Student: The target is a RusA family crossover junction endodeoxyribonuclease from Lactobacillales: MEIKIVIPGQPIQQERPRSRIVQAKGKAPFVSVYDSKRSKDNKAFIASCAVQVKPDVPLDCDLEVEVIFYRELLKSFSKKKTEQALAGQLRPNTKPDIDNYVKAVFDGINGIIWKDDARVVDLKTSKYYSDKPRTEVIVRTIESQQEKLF

The starting minibinder is: QNIKTFTVELEDGQEVNVNAVLYENIVHFQFYLPDDPDYGLAKVKVSPDYTEEDILKLAKKRGEPFVEEFYQ

A model of the two together, with the target as the first chain:
């Protein structure tokens, strides 16, 4: 079984949790850690794409996943650099880091496409340039030999 | 997937790239500017009989505060 999710636009990256000092009258201050509005919005945007292709029941089996990130071409690219970028020869090598991109995707589709991230046993990921910036997620079910044990 | 990609021109002539994901009478916008990997997000409820013109107007309205915050 194969599911493909397209998330349009510049790839979404995971934001670090925010913190704030919380102080009640007459008590010592403490640091509270919370998700930013941006982090919640990231999840909602990704979820809006995932729900359109979700299975009837979230997948609960071993999975292989490929995530391909496409950043927008830069206006400063020469014609030659543009051709090299579209051919996959010139790749994005600046922040955001690819691991932050993957974390945002997994957070956004967890519980929608699949039941739990722990079921992903194979992951392939790549960064490219494109004239159509987007993120493509390809999810394939695999028959696990672990299910055949004992 | 119900996805629309376009640009809008704001009041000051600033052009903003927009992606709109439409699902169950909600439009999820992503805004981004040229040459920047960062973005802004917004979501807006729409009536079931929304038009493309409605989506464009909403994109301009929500794109203005994105650009203002970006250039602070």
């Amino acid at each position: 079984m194969e599911i493909k999710i397209v998330i349009p636009g510049q790839p979404i990256q995971q934001e670090r949790p925010r913190s704030r000092i919380v102080q009640a009258k007459g008590k010592a201050p403490f640091v509270s850690v919370y998700d930013s509005k941006r982090s919640k919005d990231n999840k909602a945007f990704i979820a809006s794409c995932a729900v359109q292709v979700k299975p009837d029941v979230p997948l609960d089996c071993d999975l292989e996943v490929e995530v391909i990130f496409y950043r927008e071409l830069l206006k400063s690219f020469s014609k030659k650099k543009t051709e090299q970028a579209l051919a996959g020869q010139l790749r994005p090598n600046t922040k955001p880091d690819i691991d932050n991109y993957v974390k945002a995707v997994f957070d956004g589709i967890n519980g929608i496409i699949w039941k739990d991230d722990a079921r992903v046993v194979d992951l392939k990921t790549s960064k490219y340039y494109s004239d159509k910036p987007r993120t493509e997620v390809i999810v394939r079910t695999i028959e696990s030999q672990q299910e055949k044990l004992f | 997937q119900n996805i629309k990609t376009f640009t809008v021109e704001l009041e000051d002539g600033q052009e903003v790239n927009v992606n709109a994901v439409l699902y169950e009478n909600i439009v999820h916008f992503q805004f981004y500017l040229p040459d920047d990997p960062d973005y802004g997000l917004a979501k807006v409820k729409v009536s079931p009989d929304y038009t493309e013109e409605d989506i464009l107007k909403l994109a301009k309205k929500r794109g203005e505060p994105f650009v203002e915050e970006f250039y602070q």

All complexes here are modelled, so every binding outcome is a prediction rather than a measurement.

Round one is Q30V/L33F/Y39N/L41A. Binder Gln30 and Leu41 touch target Phe45, while Tyr39 hydrogen-bonds to target Gln13, Arg38 and Asn42. Would this help or hurt?

Tutor: Hurt badly, the prediction says. No reliable pose emerges, perhaps because several anchors shrink together. The starting design remains our template.

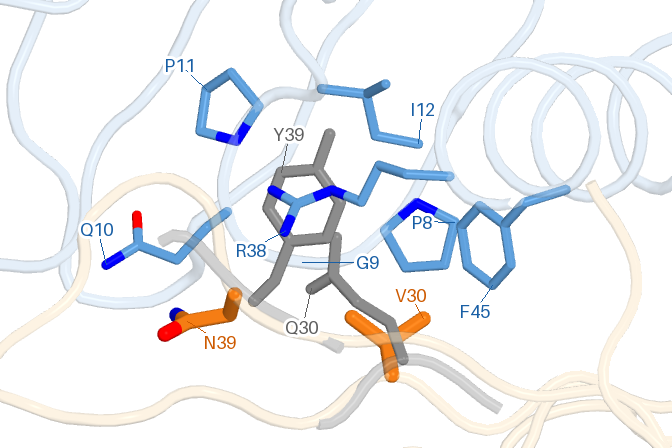
Y39N and Q30V overlaid on the template's pose near target Gln10 and Arg38, with old side chains gray, new ones orange and the target blue. Here and below, any dashes link polar atoms that lie close in one sampled model; the text goes by what most predictions agree on, which may be fewer bonds.

Student: Binder Ile3, Asn19 and Val21 all touch target Pro8. Tag I3L/N19V/V21I/L33F: better, worse or tie?

Tutor: Worse, as modelled. Ile21 loses target Ser48 and Cys49, and binder Gln1 loses its hydrogen bonds, suggesting a shifted fit.

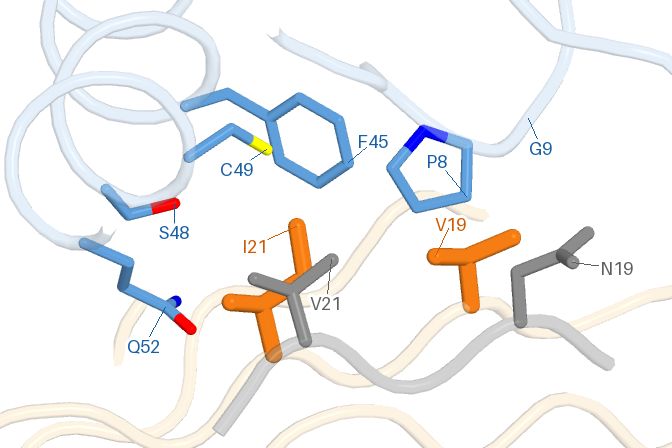
V21I and N19V near target Pro8 and Phe45.

Student: Predict how T5E/D12S/L22I/Y32W affects complex formation. Leu22's backbone bonds to target Gln52, and Tyr32 rests against target Gln10, Glu72 and Pro133.

Tutor: It is predicted to be disfavoured. Trp32 gains a hydrogen bond to target Glu72, but loosening at binder positions 1 and 22 may outweigh that.

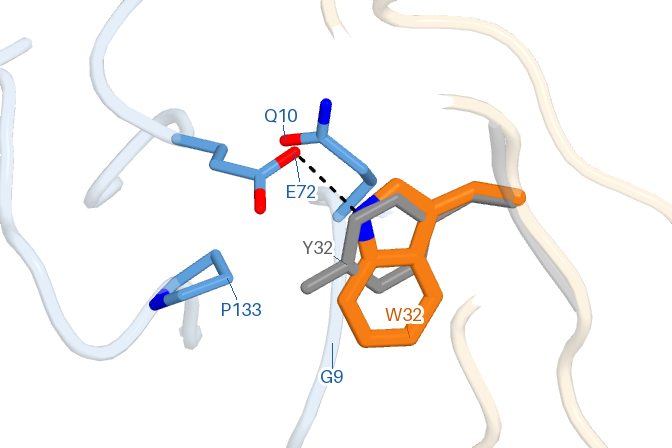
Y32W beside target Glu72 and Pro133.

Student: Would Q1N/V21L/L33E/D35E help or hurt? Gln1 bonds to the backbone of target Val6 and Cys49, Val21 touches target Phe45, and Asp35 meets target Lys75.

Tutor: It is expected to hurt greatly. Without a dependable pose, the cause stays unclear.

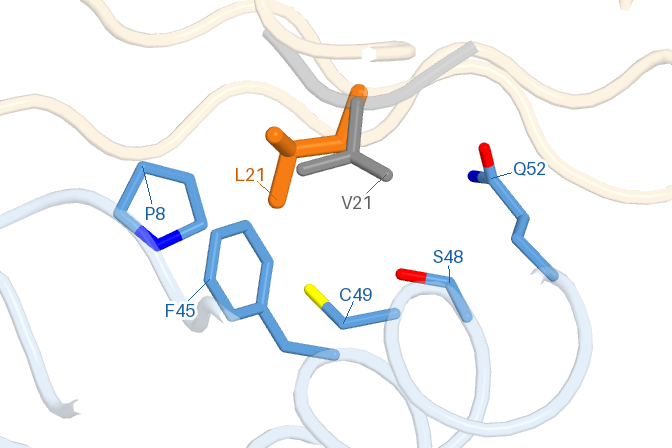
V21L overlaid on the template's pose near target Pro8 and Phe45.

Student: How would you tag V21I/D36G/L41H? Val21 and Leu41 lie against the target helix carrying Phe45, and Asp36's backbone bonds to target Gln10.

Tutor: Far worse in the prediction. His41 loses target Asn42, and binder Gly36 and Gln30 both lose bonds to target Gln10. Glycine may make this loop too flexible.

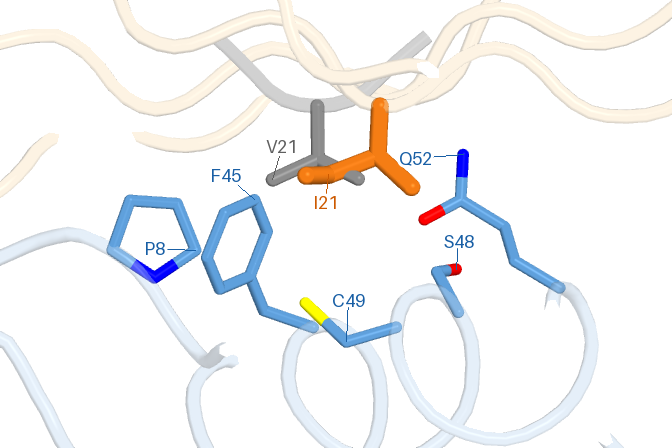
V21I among target Phe45, Ser48 and Gln52.

Student: What does F29D/L33F/D35L do to complex formation? Phe29 grazes target Phe45, Leu33 grazes target Glu72, and Asp35 bonds to target Lys75's backbone.

Tutor: It is predicted to be strongly disfavoured, with no trustworthy pose. A charge at position 29 might destabilize the binder's sheet.

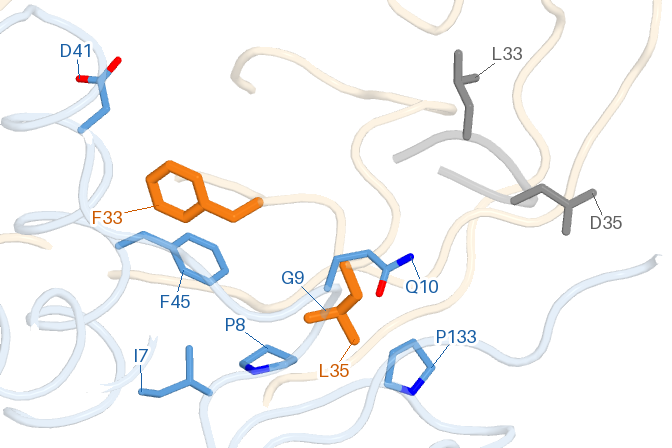
D35L and L33F overlaid on the template's pose, with target Gln10 and Pro133.

Student: Does L22V/F29L/Q30I help or hurt? Leu22 bonds to target Gln52, and Gln30 to target Gln10's backbone.

Tutor: It hurts predicted binding severely, leaving the pose uncertain. Isoleucine cannot make glutamine's side-chain hydrogen bond, which may contribute.

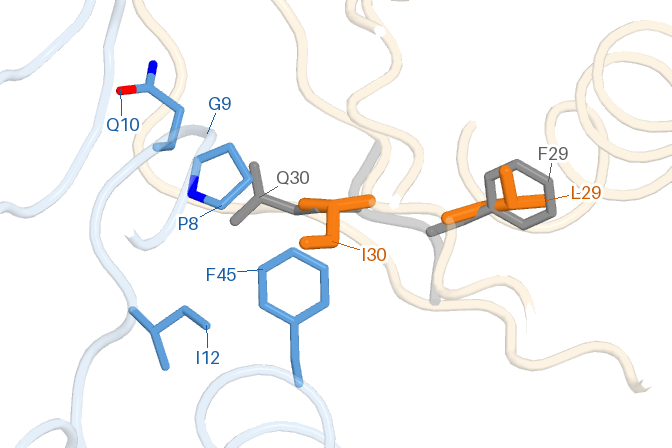
Q30I and F29L overlaid on the template's pose near target Gln10 and Phe45.

Student: Tag H28Y/Y32W/D35G/K61E. His28 touches target Phe45 and Ser48, Tyr32 and Asp35 meet the target's Glu72–Lys75 stretch, and binder Lys61 has no steady contact.

Tutor: Predicted worse. Trp32 bonds to target Glu72 but loses the tyrosine's packing, and Gly35 only skims the target. That looser fit may be the cost.

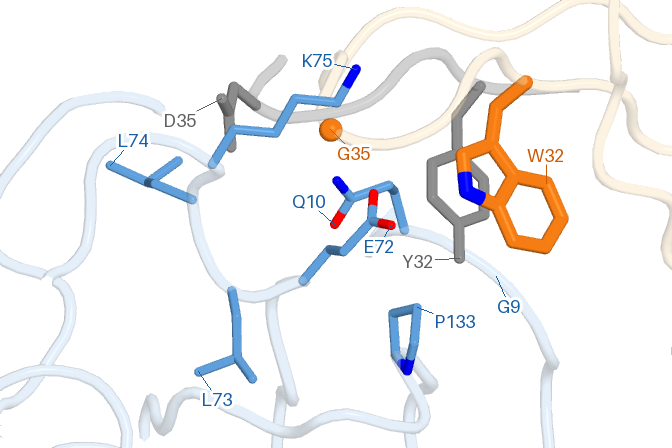
Y32W and D35G near target Glu72 and Lys75.

Student: Predict complex formation for H28Y/P34T/D35G. His28 sits on target Phe45 and Ser48, while Pro34 and Asp35 touch target Lys75.

Tutor: It is predicted to be favoured, and this becomes the template. Tyr28 also reaches target Ala44, and Gly35's backbone bonds to target Glu72 and Lys75. Round eight shared two of these mutations, so removing proline may let the loop settle, though the variants differ elsewhere too.

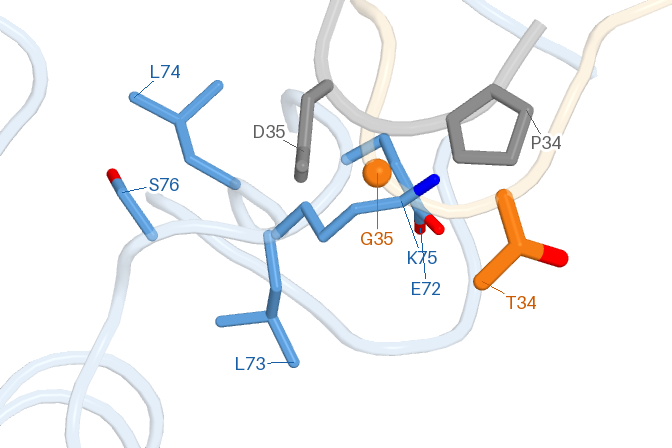
D35G and P34T beside target Glu72 and Lys75.

Student: Would I3Y/L33I/L41F/Y71F help or hurt? Ile3 touches target Pro8, and Leu41 touches target Asp41, Asn42 and Phe45. The other two lack steady contacts.

Tutor: Hurt considerably, by prediction. Tyr3 adds target Val6 and Phe41 adds target Ile12, yet binder Gln1 and Gln30 lose contacts. The larger rings may displace these anchors.

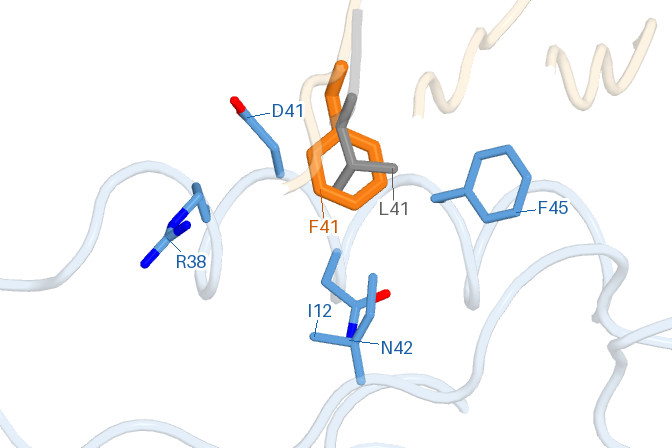
L41F among target Ile12, Asn42 and Phe45.

Student: Better, worse or tie for N19A/Y23M/F31L/Y32W? Asn19 touches target Pro8, Tyr23 target Val51 and Gln52, and Tyr32 target Gln10, Glu72 and Pro133. Binder Phe31 has no lasting contact.

Tutor: Predicted better, so all four enter the template. Ala19 keeps target Pro8, and Met23 lies on target Ser48 and Val51. Trp32 covers target Gly9, Gln10 and Pro133 while bonding to Glu72. Its broad ring plausibly helps, but it also appeared in two losing variants, so context matters.

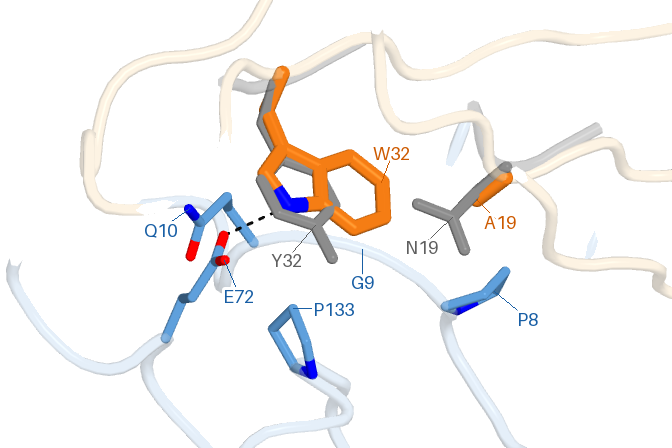
Y32W and N19A near target Pro8, Glu72 and Pro133.

Student: Predict the effect of W32T/L33F/Y39L. Trp32 has those contacts, and Tyr39 leans on target Gln10, Ile12 and Arg38 while bonding to Asn42.

Tutor: Complex formation is predicted to be heavily disfavoured, with no convincing pose. Removing both aromatic rings probably strips away too much contact surface.

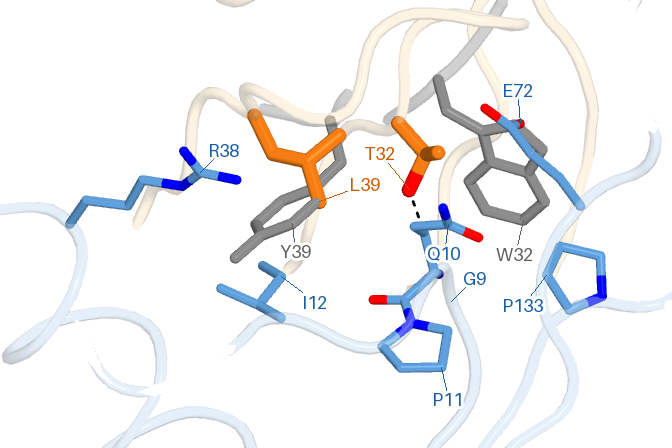
Y39L and W32T overlaid on the template's pose near target Arg38 and Glu72.

Student: Would N2D/I3F/N17Q/W32R help or hurt? Asn2's backbone bonds to target Gln52, Ile3 touches target Pro8, and Asn17 brushes target Glu72, binder Trp32's partner.

Tutor: The modelled interaction suffers greatly. Arg32 forms a salt bridge with target Glu72 but gives up Gly9 and Pro133, and binder Gln1 and Gly35 each lose a bond. Charge pairing may not replace a ring's packing.

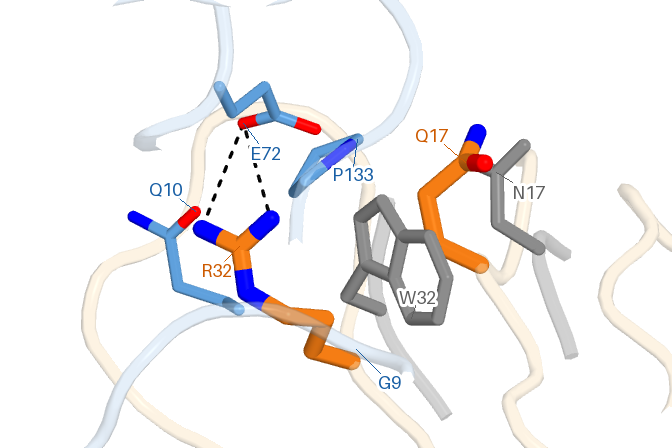
W32R and N17Q near target Gln10 and Glu72.

Student: Tag I3L/F29L/D36E. Ile3 meets target Pro8, Phe29 skims target Phe45, and Asp36's backbone bonds to target Gln10.

Tutor: Roughly a predicted tie, so the template stays. Leu3 adds target Val6, and Glu36 forms a salt bridge with target Lys75. Competition from water may limit that bridge's value.

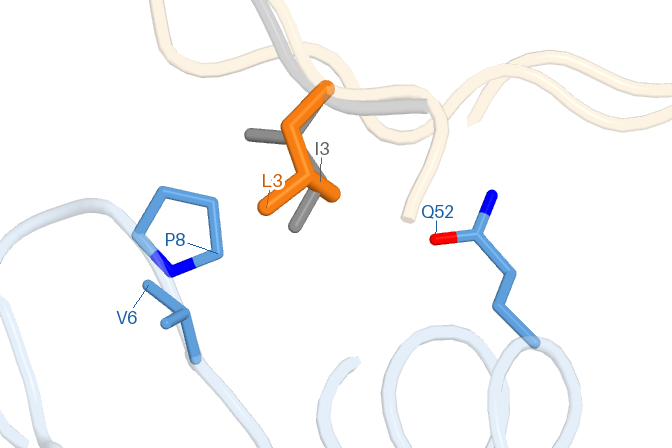
I3L beside target Val6 and Pro8.

Student: How does complex formation fare with V21T/L22Q/P37I/Y39A? Val21 nestles between target Pro8 and Phe45, Leu22 bonds to target Gln52, Pro37 grazes target Leu74, and Tyr39 engages target Ile12 and Asn42.

Tutor: It is predicted to be sharply disfavoured. Thr21 bonds to target Ser48 and Gln52 but leaves Pro8, and Ala39 loses target Ile12 and Asn42. The new polar contacts apparently cannot compensate.

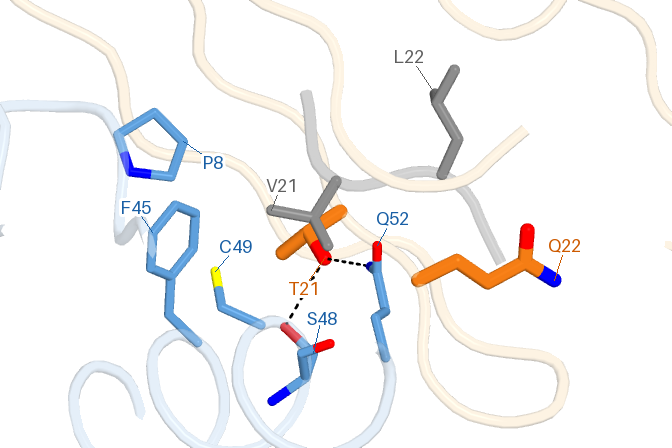
V21T and L22Q near target Ser48 and Gln52.

Student: Would N2L/I3V/F29V/Y39F help or hurt? The first three positions lie by target Gln52, Pro8 and Phe45, respectively, and Tyr39 bonds to target Asn42.

Tutor: Hurt badly, in the prediction, with no settled pose. Phenylalanine lacks tyrosine's hydrogen-bonding hydroxyl, though the other mutations could share the blame.

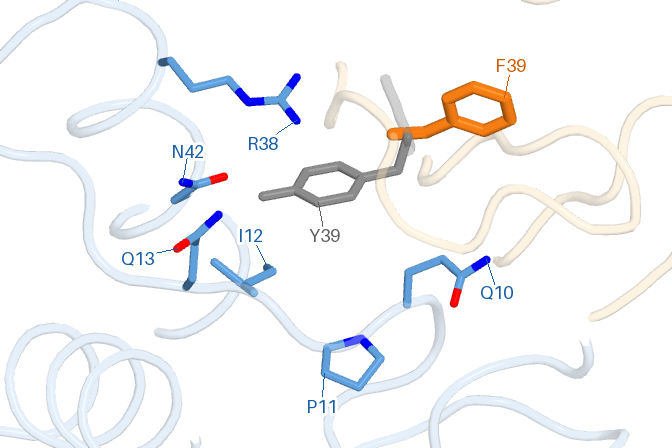
Y39F overlaid on the template's pose near target Gln13 and Asn42.

Student: Which design comes out best?

Tutor: The round eleven template, combining H28Y/P34T/D35G with N19A/Y23M/F31L/Y32W. It has a confidently modelled interface and is predicted to bind better than the start: QNIKTFTVELEDGQEVNVAAVLMENIVYFQLWLTGDPDYGLAKVKVSPDYTEEDILKLAKKRGEPFVEEFYQ

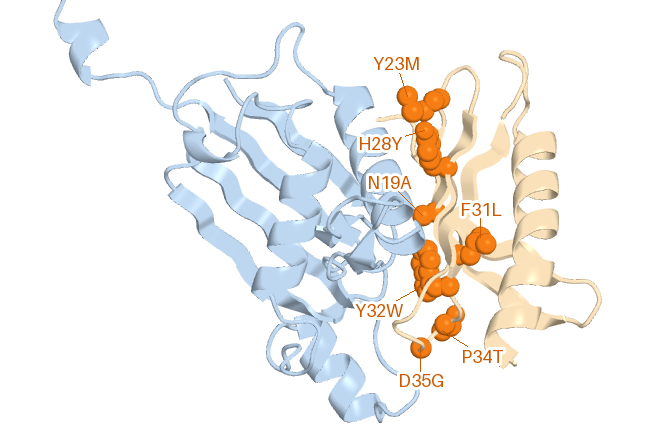
The final complex, with the target pale blue, the binder pale orange and mutated side chains as orange spheres.

Student: What does this target want from a binder?

Tutor: The predictions favour modest hydrophobic side chains, binder Ile3, Val21, Met23 and Leu41, along target Pro8 and the Phe45 helix, with binder Tyr28 alongside. They favour hydrogen-bonding aromatics at binder 32 and 39, tryptophan facing target Glu72 and tyrosine facing target Asn42. Glutamines at binder 1 and 30 hold the target's backbone, as does Gly35 following Thr34.

They argue against shrinking those aromatics, replacing those glutamines, enlarging binder 21 or 41, or trading packing for extra polar contacts. Since the mutations always came in groups, each single-position preference remains an inference.